# A minibinder against thiamine-phosphate synthase

Thiamine-phosphate synthase is an enzyme of vitamin B1 biosynthesis. The target sequence, which may represent one domain of it, was: MDLKDCKIYLVTDEKACNGKDFYKCIEESIKGGIKIVQLREKNSSTKDFYEKALKVKKICKNYGALFIINDRLDIAQAVEADGVHLGQTDMPIEKARKILKNKFLIGATARNAKEAKKAELSGADYIGSGAIFGTNTKGNAKKLEMEDLKKIVNSVKIPVFAIGGINISNVSLLKNIGLQGICLVSGILSEKDCKKAVNIMLKNFI

The site was a largely polar surface, formed mostly by loops and bordered by helices. The binder was a helical protein of 74 residues, starting as: MEELLRRLEELGRKHFKDMEEFRRSMEVVVEAVREGDRERARAQVKRLQRILVRAGRDNPEFDRVAEALLRALA

Predicted structure:
Amino acid sequence: MDLKDCKIYLVTDEKACNGKDFYKCIEESIKGGIKIVQLREKNSSTKDFYEKALKVKKICKNYGALFIINDRLDIAQAVEADGVHLGQTDMPIEKARKILKNKFLIGATARNAKEAKKAELSGADYIGSGAIFGTNTKGNAKKLEMEDLKKIVNSVKIPVFAIGGINISNVSLLKNIGLQGICLVSGILSEKDCKKAVNIMLKNFI
Amino acid sequence: MEELLRRLEELGRKHFKDMEEFRRSMEVVVEAVREGDRERARAQVKRLQRILVRAGRDNPEFDRVAEALLRALA
Repeated sequence: MDLKDCKIYLVTDEKACNGKDFYKCIEESIKGGIKIVQLREKNSSTKDFYEKALKVKKICKNYGALFIINDRLDIAQAVEADGVHLGQTDMPIEKARKILKNKFLIGATARNAKEAKKAELSGADYIGSGAIFGTNTKGNAKKLEMEDLKKIVNSVKIPVFAIGGINISNVSLLKNIGLQGICLVSGILSEKDCKKAVNIMLKNFI
Repeated sequence: MEELLRRLEELGRKHFKDMEEFRRSMEVVVEAVREGDRERARAQVKRLQRILVRAGRDNPEFDRVAEALLRALA
């Protein structure tokens, strides 16, 4: 699976599934057009995260989707994920590249062109940028302005994915600015039919 | 440096022309060298090597030329 084939990027949040089977939601999302999945576990023990990672990896492998671990390089190595995604307070990109060598994808969060350029030069394979549309999930989440997103896209030669508050009513605003794709969480996982939800979002983004 | 870049392009066309991501990244390397953007050129040559490793298509001759080019771009 090539990053150029990844238009909709699922970032997991088990609570967003609203009591539905977490693994089934992921599987149905992949069937709908998800080509890349990031497992994000902020409150799980290392053992629980590792065990979930094995299950999600198996689903991704069965459908040829890329499997990314949030933050935990050690878990990404242990389960042989396709890569890791790192935020600004996580392991520095250059160090992660040295540890992971050439086999792993490394994604980096960037909120401005300077951060994006630094990540590219340090060995990141893609950029995630947000929050592009306001979500009041937590108070210090700064909104990324559309003009700043465009500057980020134009500052690097690696793929850029937009994240944050993206839904059917605003996804068309992200067309034709040079994004590789969009990242979704509850916009997919909270839907009754995850497969259909992904398909609709894909059609409106392309 | 120009000779090394030409050699790298030739090896790319010979062995990896079926790989769209590789071809796109090679174009970025060529552009970065022409613009004198040595840091981006170095980053993108390294990215070419990663693309090949992930595809299971790493090639010793390509890597020797890539490493020589990286030294020239330092």

Every structure and every verdict on binding here came from computation, not experiment.

In the starting model, binder helix 2 lay against target D2, K4 and K157. Helix 3 ran from target E120 and L121, past I158 and D125, to the stretch from N102 to L105. A script chose the mutations, and each variant was built on and compared with the working design, meaning the best one so far.

## The contacts around target K4, N102 and D125

The first variant combined E to Q at position 20 with R to Q at position 50, and it ranked far worse. Binder E20 had formed a salt bridge with target K4, while R50 had paired with target D125 and rested against R97, N102 and G123. Glutamine can hydrogen-bond but carries no charge, so it could replace neither ion pair. The variant could not be placed reliably on the target, leaving its contacts and each mutation's share unknown.

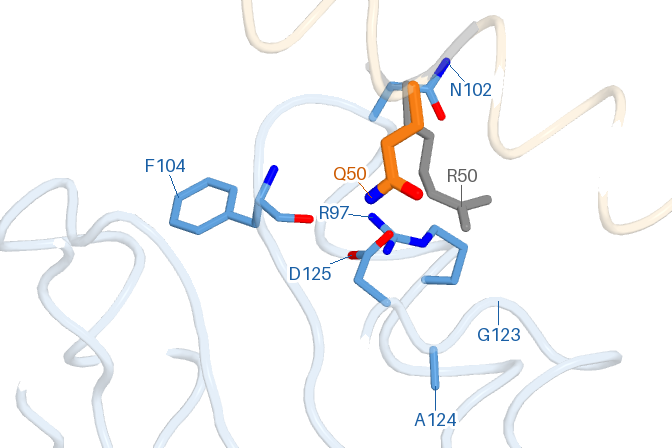
R to Q at position 50, laid onto the earlier pose, with the old side chain gray, the new one orange and target residues including R97, N102 and D125 blue. Each close-up shows one of several predicted models, with close polar atoms joined by dashes; the description keeps to bonds found in a majority of the models.

R to Q at position 24, together with V to E at position 53, gave a large predicted loss. Binder R24 had only grazed target K4, and Q24 made no lasting contact. E53 stayed against target N102, as the valine had, and even added a hydrogen bond to it. These contacts did not explain the loss.

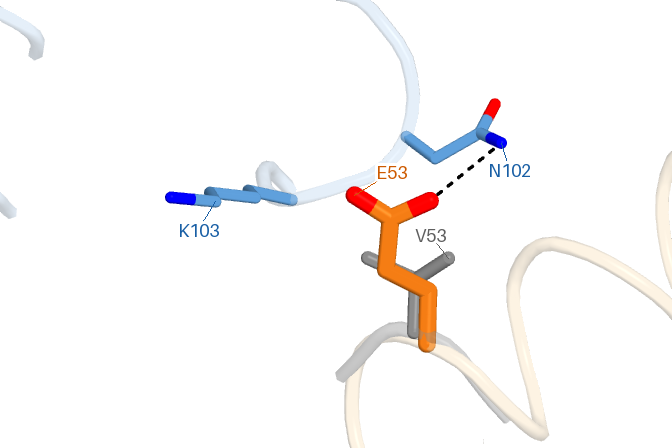
V to E at position 53, beside target N102 and K103.

With R to N at position 54 alone, predicted binding was sharply reduced. The arginine had lain along target K103 and L105 and formed a salt bridge with D125. The variant had no dependable pose, but a short, neutral asparagine probably lacked both the reach and the charge for that job.

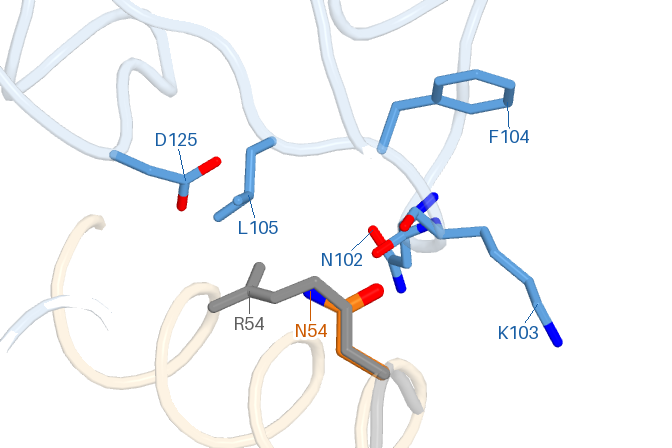
R to N at position 54, laid onto the earlier pose, near target K103, L105 and D125.

## Helix 3, from target E120 to L105

R to Y at position 40 brought a predicted gain and entered the working design. The arginine had made a salt bridge with target E120, hydrogen-bonded to the S155 backbone and touched K157. The tyrosine instead hydrogen-bonded to E120 and settled against both E120 and L121. A ring covering nonpolar surface while keeping a polar link apparently suited this spot better than the ion pair did.

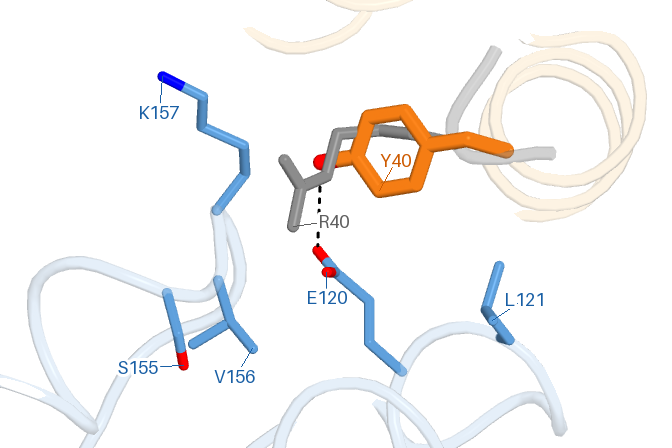
R to Y at position 40, with target E120, L121, S155 and K157.

A variant carrying E to D at position 39 and R to Q at position 54 was predicted to bind much worse. Shortening binder residue 39 nearly removed its contact with target L121. Q54 lay against target K103 and L105 and hydrogen-bonded to the backbone of N102 and F104, but the D125 salt bridge was gone. That echoed the asparagine result, although either mutation could have contributed.

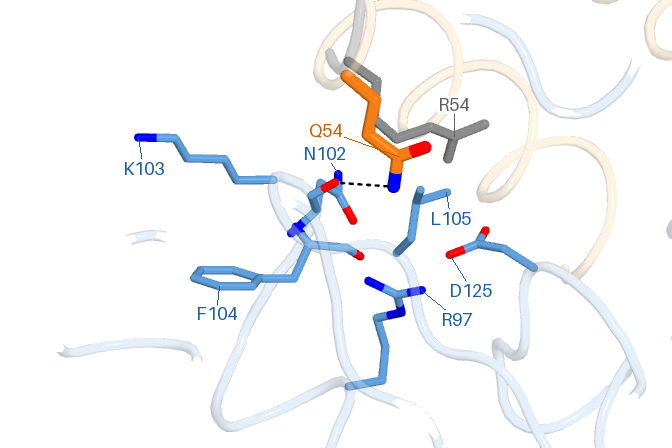
R to Q at position 54, with target N102 through L105 and D125.

Changing A to I at position 43 and R to W at position 47 also ranked far worse. Binder A43 had sat against target L121, and R47 against I158. The binder now adopted a different pose, with I43 on target L202 and I206, and W47 on D5 and K35 with a hydrogen bond to the Y63 backbone. The original interface may have had no room for one or both of the bulkier groups.

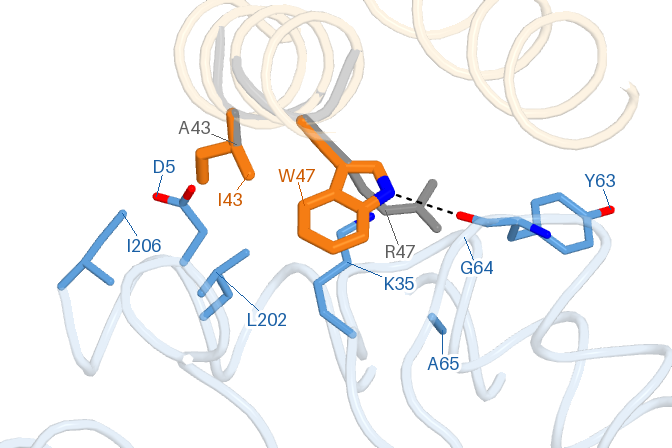
R to W at position 47 and A to I at position 43, with the old binder laid onto the new pose near target D5, K35, Y63, L202 and I206.

## The contacts with target D2, E120 and K157

Predicted binding improved with E to S at position 21 and Q to Y at position 44, and both were carried forward. Binder E21 had pressed a negative charge against target D2, whereas the serine only brushed it. Y44 kept the glutamine's hydrogen bond to target E120 and added packing against that residue. Elsewhere, binder Y40 gained contact with target K157, and R47 exchanged its I158 contact for a salt bridge with D125. Relief of repulsion and better packing were both plausible causes, and this variant could not separate them.

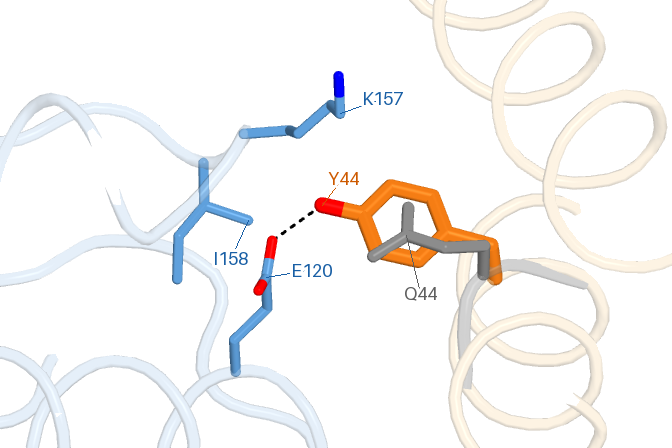
Q to Y at position 44, with target E120, K157 and I158.

V to W at position 28 ranked better and joined the working design. The valine had reached only target K157, while the larger indole covered I158 as well. Binder E31 gained a salt bridge with K157, and R47 a hydrogen bond to the D125 backbone, although Y40 lost its contacts with target K117 and E120. The broad ring probably suited the nonpolar surface offered by the isoleucine and the lysine's hydrocarbon stem.

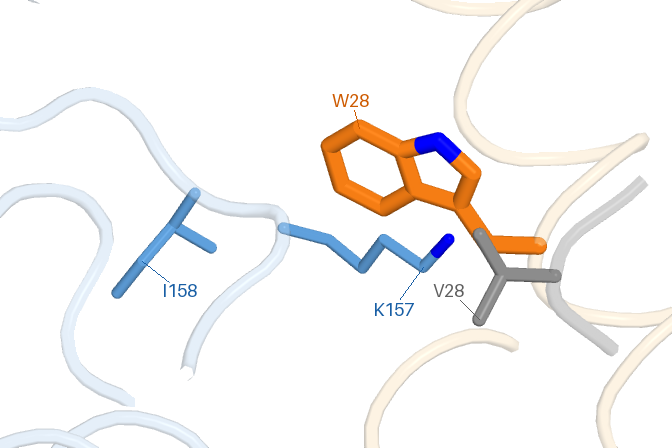
V to W at position 28, beside target K157 and I158.

## The target N102 loop and the contacts at K4 and L121

R to Y at position 50 produced a large predicted loss. Tyrosine preserved the packing against target R97 and N102, but gave up G123 and the D125 salt bridge, and binder R47 lost its hydrogen bond to the D125 backbone. The arginine had been close to the like charge of target R97, yet its favorable contacts seemed to outweigh that repulsion.

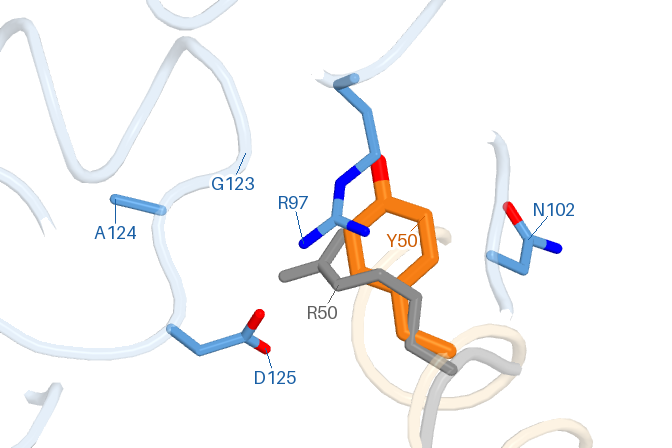
R to Y at position 50, with target R97, N102, G123 and D125.

After E to A at position 20, predicted binding was essentially unchanged. Alanine gave up both the packing and the salt bridge with target K4 and found no stable replacement. That ion pair therefore appeared dispensable, as surface pairs competing with water often are. In hindsight, this pointed to position 50 in the first variant, though the background had since changed.

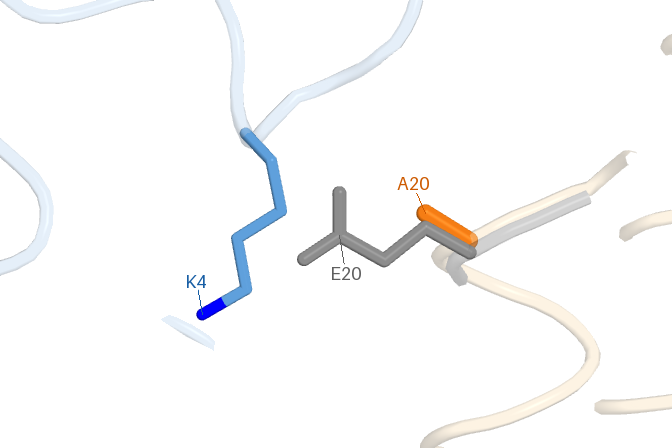
E to A at position 20, near target K4.

Pairing V to Q at position 53 with R to H at position 54 reduced predicted binding. Q53 retained the valine's contact with target N102 but not with K103. H54 still lay on target K103 and L105 and hydrogen-bonded to the N102 and K103 backbone, but made no salt bridge with D125. Binder E20 also lost its packing against target K4. New backbone bonds again seemed a poor substitute for the ion pair, though position 53 may have shared the cost.

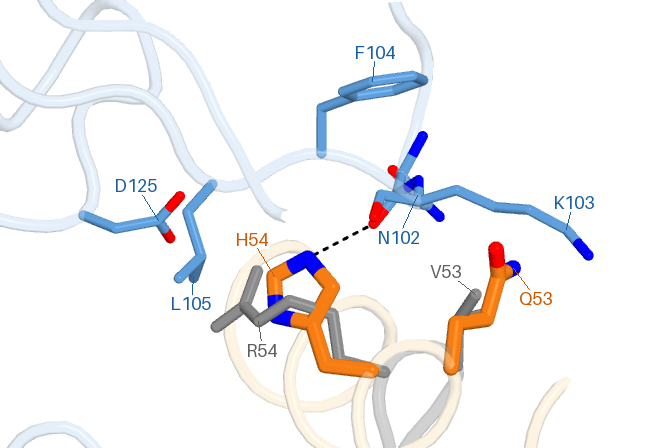
R to H at position 54 and V to Q at position 53, with target N102, K103, L105 and D125.

E to K at position 39 ranked about level with the working design. The glutamate had rested on target L121, which the lysine hardly reached. Since the charge was reversed and the contact weakened with little effect, this side chain probably contributed little.

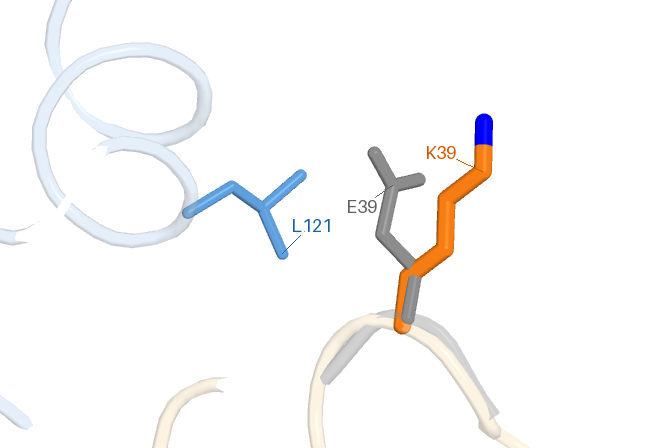
E to K at position 39, beside target L121.

E to D at position 20 made no appreciable difference to predicted binding. The shorter acid maintained both the packing and the salt bridge with target K4. Like the alanine, it was not carried forward.

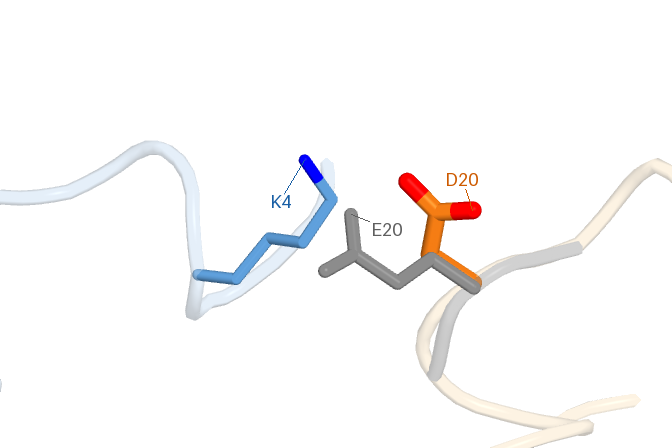
E to D at position 20, near target K4.

The variant with R to S at position 50 was predicted to bind worse. Serine touched and hydrogen-bonded to target N102, but lost R97, G123 and the D125 salt bridge. The penalty was smaller than with tyrosine. Both lacked the charge, so the rigid ring may have imposed an additional cost that a small side chain avoided.

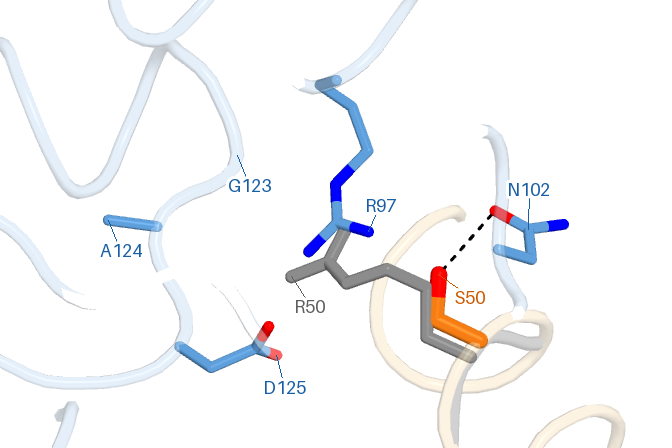
R to S at position 50, with target R97, N102, G123 and D125.

## The surfaces around target K157 and L105

R to I at position 24 with Y to F at position 44 left the ranking about the same. Neither residue at binder position 24 held a consistent target contact. F44 lost the hydrogen bond to target E120 but still lay against E120 and K157, and binder Y40 regained packing with E120. This suggested that the ring at position 44 mattered more than its hydroxyl. The working design kept R24 and Y44.

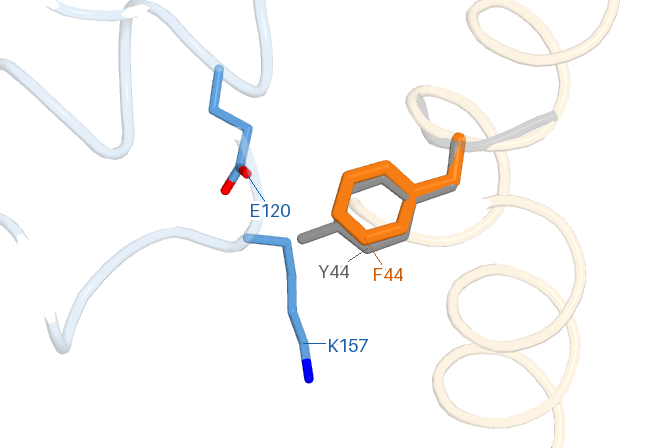
Y to F at position 44, with target E120 and K157.

R to V at position 54 greatly reduced predicted binding. Valine retained contact with target L105 but lost K103 and the D125 salt bridge, and binder R50 came away from target G123. Hydrophobic contact with L105 was apparently not enough to replace the arginine.

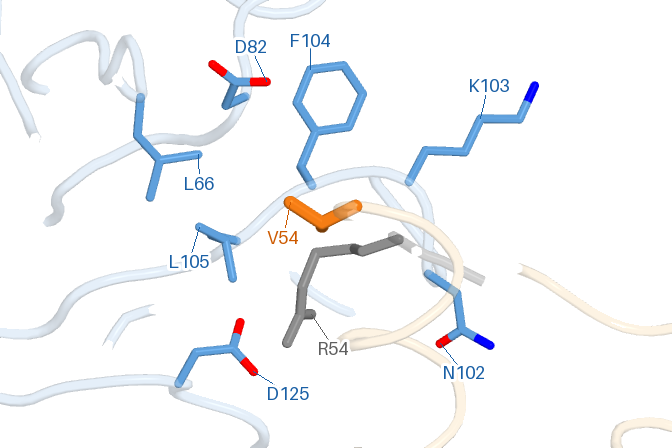
R to V at position 54, with target residues including K103, L105 and D125.

Combining E to D at position 20 with W to G at position 28 led to a large predicted loss. D20 preserved the contacts with target K4, whereas G28 lost I158 and scarcely met K157. Because the aspartate alone had been neutral, the glycine was the likely cause. It removed the whole ring and may also have loosened helix 2, since glycine favors helices poorly.

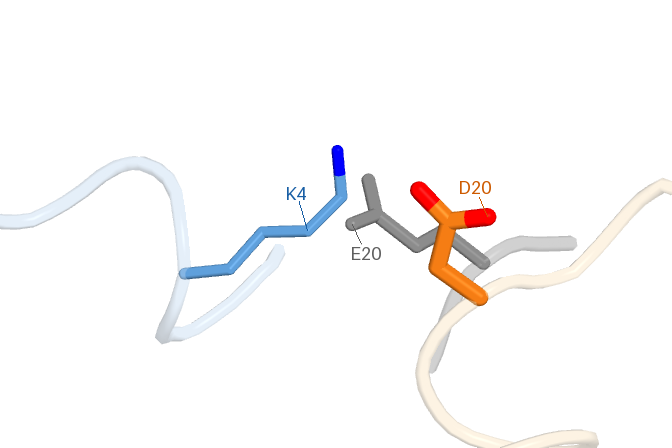
E to D at position 20, shown with target K4.

W to Y at position 28 ranked worse. Tyrosine lay against target K157 but did not extend to I158. Three other links also disappeared: the hydrogen bond from binder S21 to target D2, the salt bridge from E31 to K157, and the hydrogen bond from R47 to the D125 backbone. The indole's size thus seemed to matter, perhaps by seating both helices as well as covering I158.

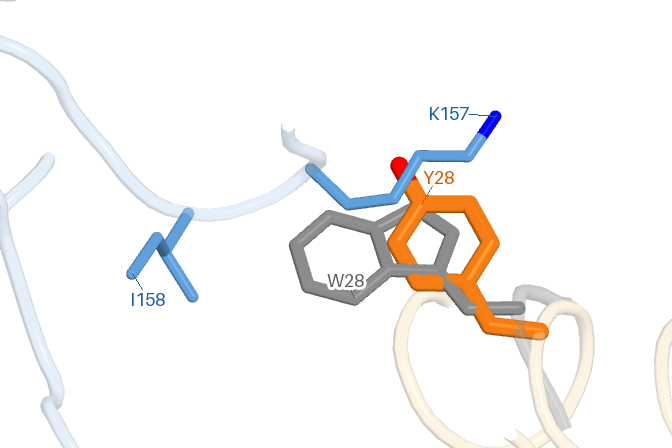
W to Y at position 28, beside target K157 and I158.

## The interface as a whole

The best design carried R to Y at position 40, E to S at position 21, Q to Y at position 44 and V to W at position 28. It ranked far better than the start, and its interface was predicted with confidence. Its sequence was: MEELLRRLEELGRKHFKDMESFRRSMEWVVEAVREGDREYARAYVKRLQRILVRAGRDNPEFDRVAEALLRALA

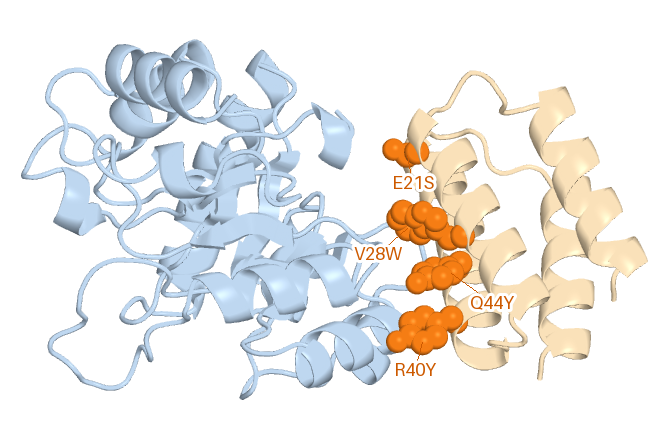
The final complex, with the target pale blue, the binder pale orange and the side chains that differ from the start as orange spheres.

The predictions favored long, positively charged side chains around target D125, where binder R47, R50 and R54 all formed salt bridges. Every replacement of R50 or R54 ranked worse, even when it added hydrogen bonds. The evidence for R47 was weaker, because it changed only together with A43.

Along target E120, L121, K157 and I158, the predictions favored aromatic rings. Tryptophan at binder position 28 spanned K157 and I158, tyrosine at 40 rested on L121, and either tyrosine or phenylalanine appeared to serve at 44. A small neutral residue at 21 fitted beside target D2, although its benefit was never isolated. Binder positions 20 and 39 tolerated the single mutations tried.

The changes to avoid, on these predictions, were removing the arginines that faced target D125, shrinking binder residue 28, and adding bulk at 43 and 47 together. Keeping V53 against the target N102 loop was also the cautious choice, since both variants that altered it ranked worse, though each carried a second mutation.